Target, a ParB/Sulfiredoxin domain-containing protein from Burkholderiaceae: MYFYMKFAAGNETFGDEWYRFEAMEDLPPCLKHDYPTRDIEFRVPPICRDFQLVTIDLQSALDTMPPSERLHLNPARWSRVRRDLSEGWCYTPYMGVEQGKATLTDGRHRIVAMMKFLQLEHATFSVPPKHVETVRAQLKTR

Starting binder, a 69-residue minibinder: MTEEELRDLLRNASDGEVFRAAGRAVKRYNLNNPADRAAYDTIKRLLFEKYGDQQDDALSAVRIALNMV

Modelled complex:
Amino acid sequence: MYFYMKFAAGNETFGDEWYRFEAMEDLPPCLKHDYPTRDIEFRVPPICRDFQLVTIDLQSALDTMPPSERLHLNPARWSRVRRDLSEGWCYTPYMGVEQGKATLTDGRHRIVAMMKFLQLEHATFSVPPKHVETVRAQLKTR
Amino acid sequence: MTEEELRDLLRNASDGEVFRAAGRAVKRYNLNNPADRAAYDTIKRLLFEKYGDQQDDALSAVRIALNMV
């Protein structure tokens, strides 16, 4: 129970502690947040300014990670994502390519939170232009 | 790449230029070499200081940089 409260708090002072969950059902429930809409605004991080935007199935994207890492989560990162989603927006996750395979490079917490709290099936991702064809070939995109 | 060189890029170059330069540097490092490891850790730290609010962790910035090159 104690570590579940770390995920519920809006406090980013819990350092680099990471916790492993086996399934989405095991994630802490939303205790204090209402999400005003499932129709959230996707914002492009400045580092992805020149990237292409690709709509990708969230489960397909998460499945690019090793199974043991998909629900390996940090409370401070979780709290930041929950705060952004409760405000109606989210930075686009980053889908890259490593050794010829589409691979979620950044955005695990965002994807899991969008699936858990907003029941979204798809989201907008930033993808380097040179990797767009590979991402579209390997993942469920729109 | 030195810490001073990266700080100059962070002040004066576009984000894409910073990340491509960092990626090219990291791609050449041998992480078993202590000097290369220290330079790698410096790149990781400085990118996270500026861009960490856009990322899940400090390692993501380096992975992004490598993916761009």

The site on the target includes a loop running through P45, I47 and F51, strands carrying Y91, Y94, T105 and D106, and helical residues such as R77, R80, R108, H109 and R110. All structures here are computed, and every verdict on binding is a prediction from a modeled interface rather than a measurement. Swaps are always in the binder, and each variant is built on the template, the best design so far.

Q: The first variant combines D15M, D56N and D57Q. Binder D15 rests on target I47, and D57 grazes target W18, R77 and D106. Binder D56 forms a salt bridge with target R110 and hydrogen bonds to the backbone of G107, R108 and H109. Is the target predicted to be bound more firmly than by the template?

A: No, far less firmly. The model finds no convincing placement for the variant. Removing three negative charges at a site rich in arginine may be the trouble, but no single swap can be blamed.

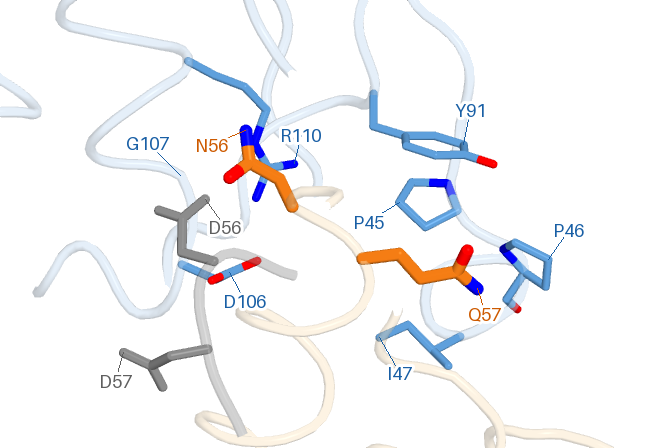
D56N and D57Q overlaid on the earlier pose near target I47, D106 and R110, with old side chains gray, new ones orange and target residues blue. Dashes in these pictures mark polar contacts in a single prediction; the text goes by what most predictions agree on, which may be fewer bonds.

Q: Binder Q54, in helix 3, packs against target P45 and Y91. Is it correct to say that Q54K outperforms the template in predicted binding?

A: Incorrect; it underperforms by a wide margin and has no reliable pose. A positive charge is probably ill suited to these largely nonpolar neighbors, especially with target arginines in the vicinity.

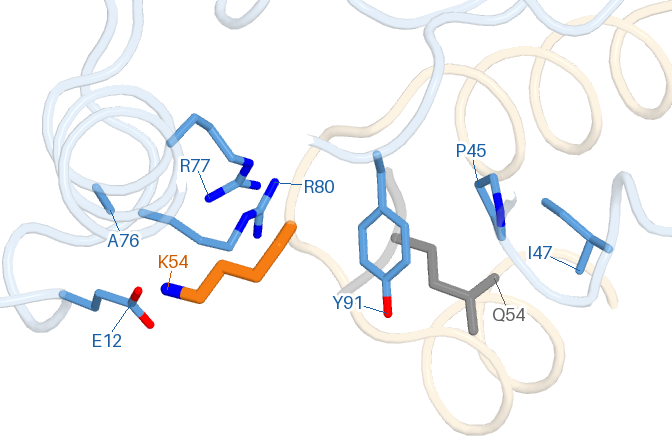
Q54K overlaid on the earlier pose, with target P45, I47, R80 and Y91.

Q: D56H changes the binder loop residue that pairs with target R110 and the backbone of G107 to H109. Does predicted binding improve?

A: No, it declines, and the pose becomes uncertain. Histidine is bulkier and mostly neutral, so it probably cannot replace a small carboxylate that accepts backbone hydrogen bonds while pairing with an arginine.

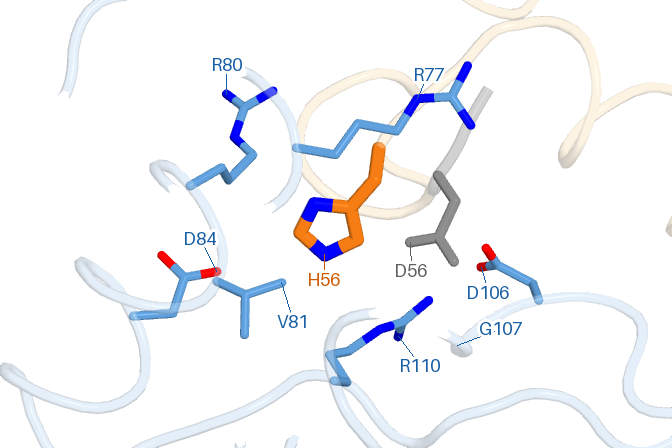
D56H with target R77, D106, G107 and R110.

Q: Binder Q55, in the same loop, hydrogen bonds to target R80 through its backbone. Does Q55F give a firmer predicted hold on the target?

A: Yes, a firmer one, and this variant becomes the template. The new ring packs against target I47 and D106. Binder Q54 gains a hydrogen bond to the backbone of target I47, D56 gains one to target H109, and D57 settles against target W18. The ring likely adds buried surface and steadies the surrounding loop.

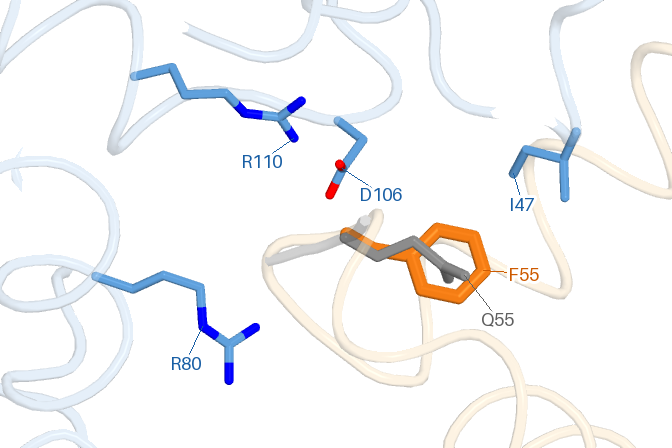
Q55F with target I47, R80, D106 and R110.

Q: S60A, N67L and M68Y all fall in helix 4. Binder S60 hydrogen bonds to target T105 and D106, N67 to target V97, K130 and H131, and M68 lies against target F51. Is this variant expected to outperform the template?

A: It is expected to do much worse, and it cannot be placed with confidence. Alanine and leucine lack side-chain hydrogen bonding groups, which may explain the loss, though the larger tyrosine could also contribute.

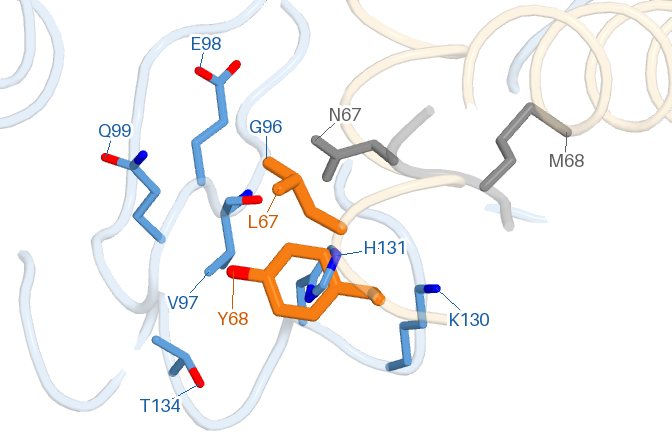
N67L and M68Y overlaid on the earlier pose, with target V97, K130 and H131.

Q: Binder G16 has no steady contact with the target, while Q54 now touches target P45 and P46 and hydrogen bonds to the I47 backbone. With G16E and Q54Y together, does modeled binding improve?

A: Yes, it improves, and both swaps enter the template. Y54 packs against target P45, P46 and Y91, whereas E16 sits near the like charge of target D50. Aromatic rings pack well on prolines, so tyrosine is the likelier contributor. Still, neither swap is tested alone, and glutamate may stabilize helix 2 better than glycine does.

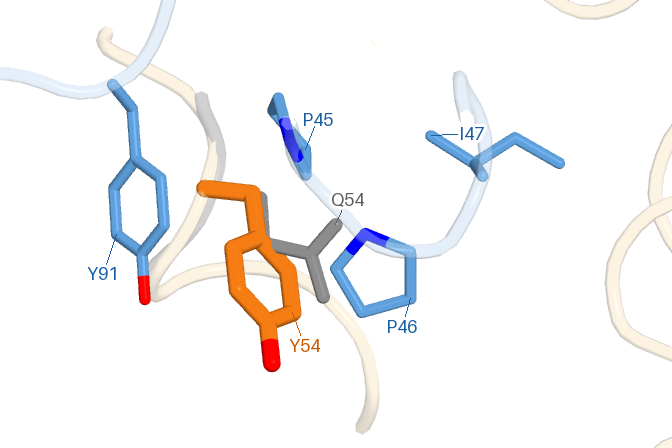
Q54Y with target P45, P46, I47 and Y91.

Q: Binder D53, in helix 3, only brushes target R80 and Y91. Does D53E leave the target more firmly bound in the prediction?

A: No, about as firmly, so the template stays. The longer side chain reaches target Y91 with a hydrogen bond, but such a bond at the interface's edge may be worth little more than one to water.

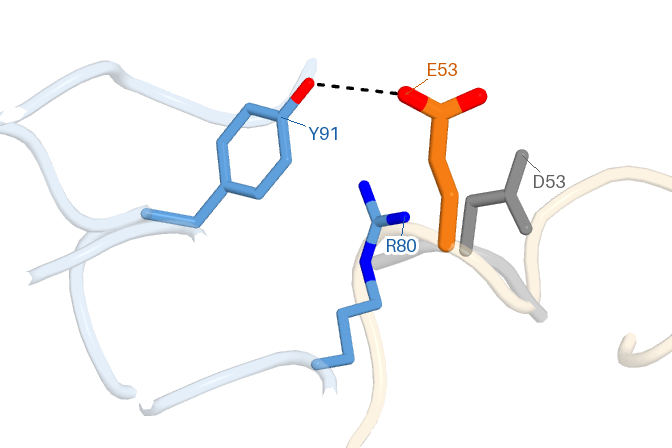
D53E with target R80 and Y91.

Q: Binder D57 now lies against target W18 and forms a salt bridge with R108. Would it be correct to predict that D57M outperforms the template?

A: Incorrect; it falls far behind, with no dependable pose. Methionine could in principle pack on tryptophan, but it cannot pair with arginine, which suggests that charge matters here.

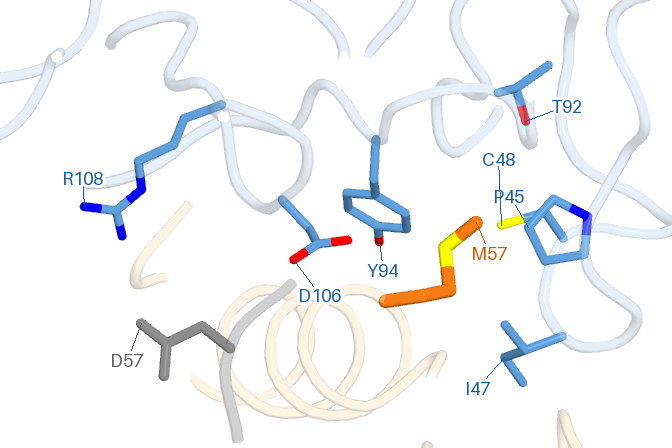
D57M overlaid on the earlier pose, with target Y94, D106 and R108.

Q: Binder D56 pairs with target R110 and bonds to the R108 and H109 backbone, yet also sits close to the negative D106. D56N keeps the shape and removes the charge. Does predicted binding improve?

A: No, it declines. N56 hydrogen bonds to target D106 and H109, but the R110 salt bridge and the bonds to the R108 and H109 backbone disappear. Binder D57 also loses its salt bridge with target R108. As with histidine, the missing carboxylate seems to cost more than relief from repulsion returns.

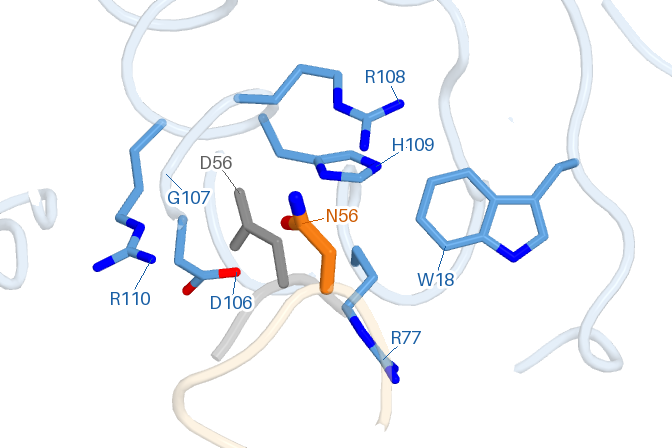
D56N with target D106, R108, H109 and R110.

Q: Binder G52, in helix 3, makes a backbone hydrogen bond to target R80. Is G52I predicted to grip the target more firmly?

A: No, less firmly. The bond to R80 survives, binder D57 gains a backbone bond to target D106, and binder N67 loses touch with target G96. These small shifts do not explain the decline.

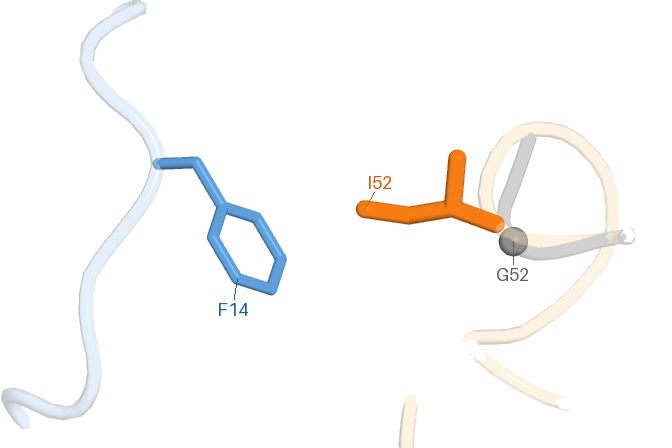
G52I with target F14.

Q: Binder D15 and F19 both lean on target I47 from helix 2, and S60 hydrogen bonds to target T105 and D106. Does a variant with D15I, F19V and S60N outperform the template in the model?

A: It underperforms badly, and its position on the target is uncertain. Valine may be too short to reach I47, or asparagine too large for the serine's place, but the effects cannot be separated.

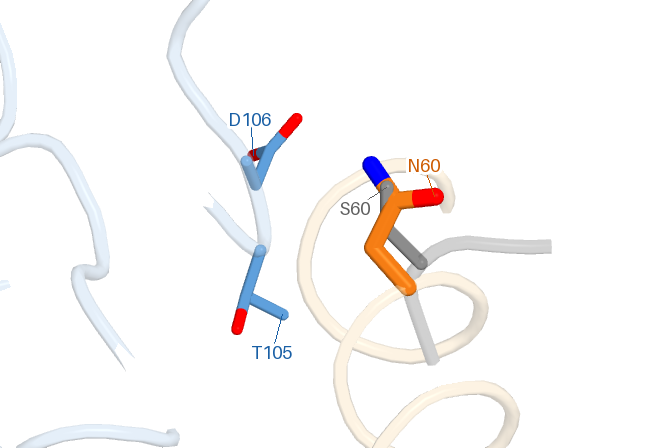
S60N with target T105 and D106.

Q: Binder F55 packs on target D106, N67 hydrogen bonds to target V97, K130 and H131, and M68 covers target I47 and F51. Do F55L, N67H and M68Q improve predicted binding?

A: No, it drops sharply, and no trustworthy pose emerges. The variant removes an aromatic ring, alters a hydrogen bonding side chain and puts an amide against nonpolar residues. Any of these could be responsible.

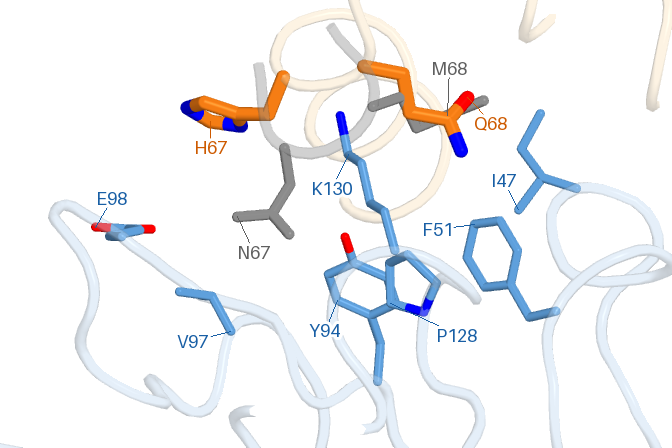
N67H and M68Q with target I47, F51, V97 and K130.

Q: Binder I64, in helix 4, packs against target Y94 and T105. I64V is combined with D56N, at the partner of target R110. Is the target expected to be held more firmly?

A: No, far less firmly. The salt bridges to target R110 and R108 vanish again, binder D57 leaves target W18, and V64 keeps Y94 but loses T105. D56N alone costs less on this same template, so shrinking position 64 probably adds to the damage.

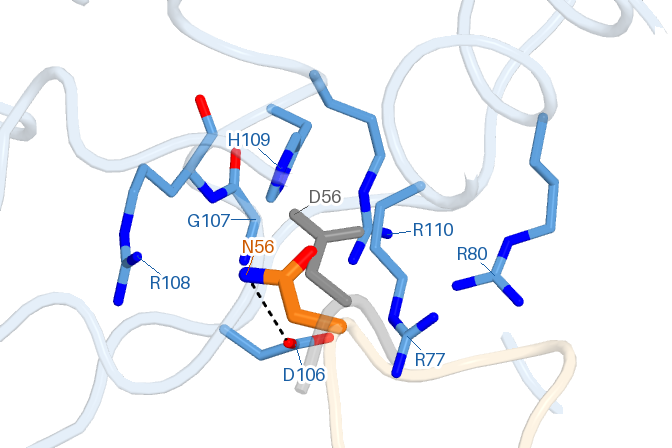
D56N with target D106, R108, H109 and R110.

Q: Binder R28 has no steady target contact, D53 skims target R80 and Y91, and I64 touches target Y94 and T105. Is it correct that R28K, D53E and I64F together outperform the template in predicted binding?

A: Correct, and all three are carried forward. F64 packs against target I47, C48, F51 and Y94. Binder Y54 gains contacts with target I47 and Y94, and F55 also reaches Y94. K28 makes no steady contact and D53E alone changes little, so fuller packing by phenylalanine is the likeliest cause, although I64F is not tested by itself.

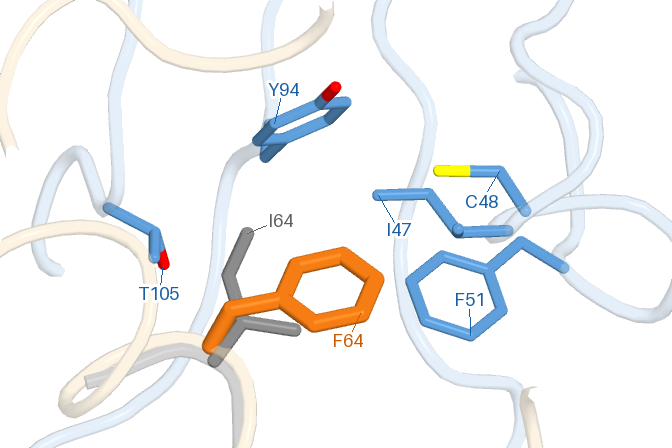
I64F with target I47, C48, F51, Y94 and T105.

Q: Binder F48, in helix 3, makes only glancing contact with target R77. Does F48L improve modeled binding?

A: No, it is on a par, and the template keeps F48. Leucine just grazes target F14, with minor rearrangements around target D106. This position seems too peripheral for the swap to matter.

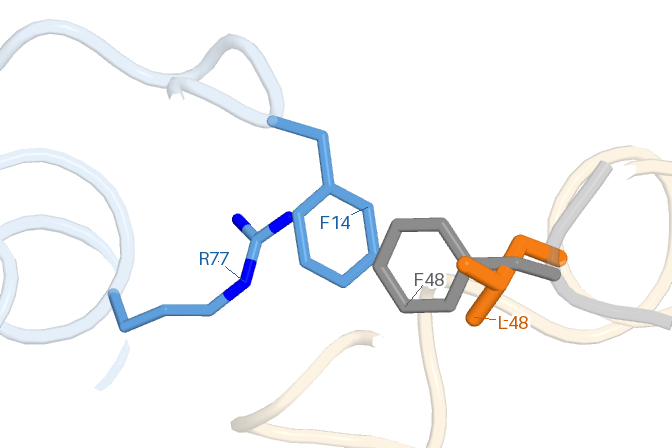
F48L with target F14 and R77.

Q: Binder D56 and D57 pair with target R110 and R108, while F64 covers target I47, C48, F51 and Y94. Do D56N, D57L and F64L give a firmer predicted hold?

A: No, a much weaker one, without a credible pose. Losing both carboxylates fits the earlier declines at these positions, and the smaller leucine at 64 may compound the loss.

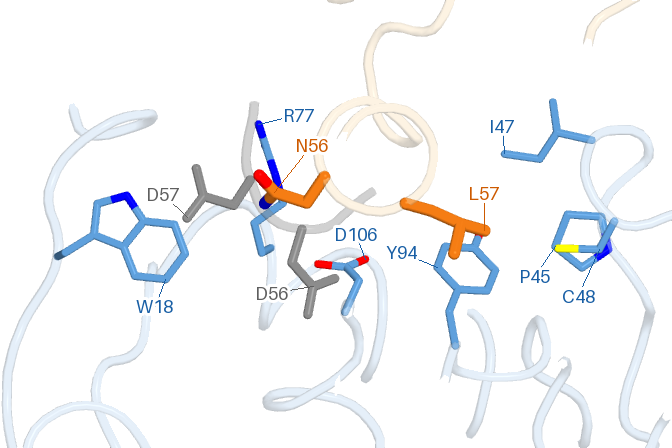
D56N and D57L overlaid on the earlier pose, with target W18, R77 and D106.

The best design overall carries G16E, R28K, D53E, Q54Y, Q55F and I64F. It is predicted to bind far better than the starting binder, with a confidently modeled interface.

Final binder: MTEEELRDLLRNASDEEVFRAAGRAVKKYNLNNPADRAAYDTIKRLLFEKYGEYFDDALSAVRFALNMV

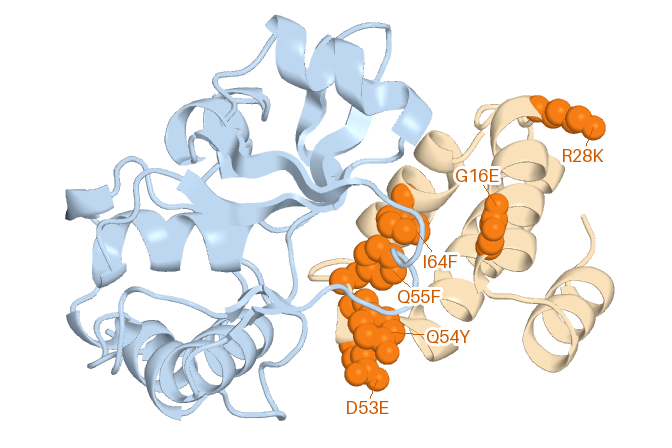
The whole final complex, with the target pale blue, the binder pale orange and side chains that differ from the start as orange spheres.

For this target, the predictions favor an acidic loop flanked by aromatic packing. Binder D56 and D57 supply carboxylates for target R110 and R108, and every variant that replaces either fares worse. Phenylalanine suits binder position 55, against target I47 and Y94. Tyrosine at 54, over target P45, P46 and Y91, and phenylalanine at 64, against target I47, C48, F51 and Y94, also appear favored, though each arrives with other swaps.

Binder S60, R63 and N67 provide polar contacts along target V97, E98, T105, D106 and H131, while F19, Y51 and M68 cover target I47 and F51. The case for keeping these rests on contacts or combined swaps only. Binder positions 48 and 53 tolerate the conservative changes tried. The predictions argue against neutralizing 56 or 57, placing lysine at 54 or isoleucine at 52, and probably against shrinking the side chain at 64.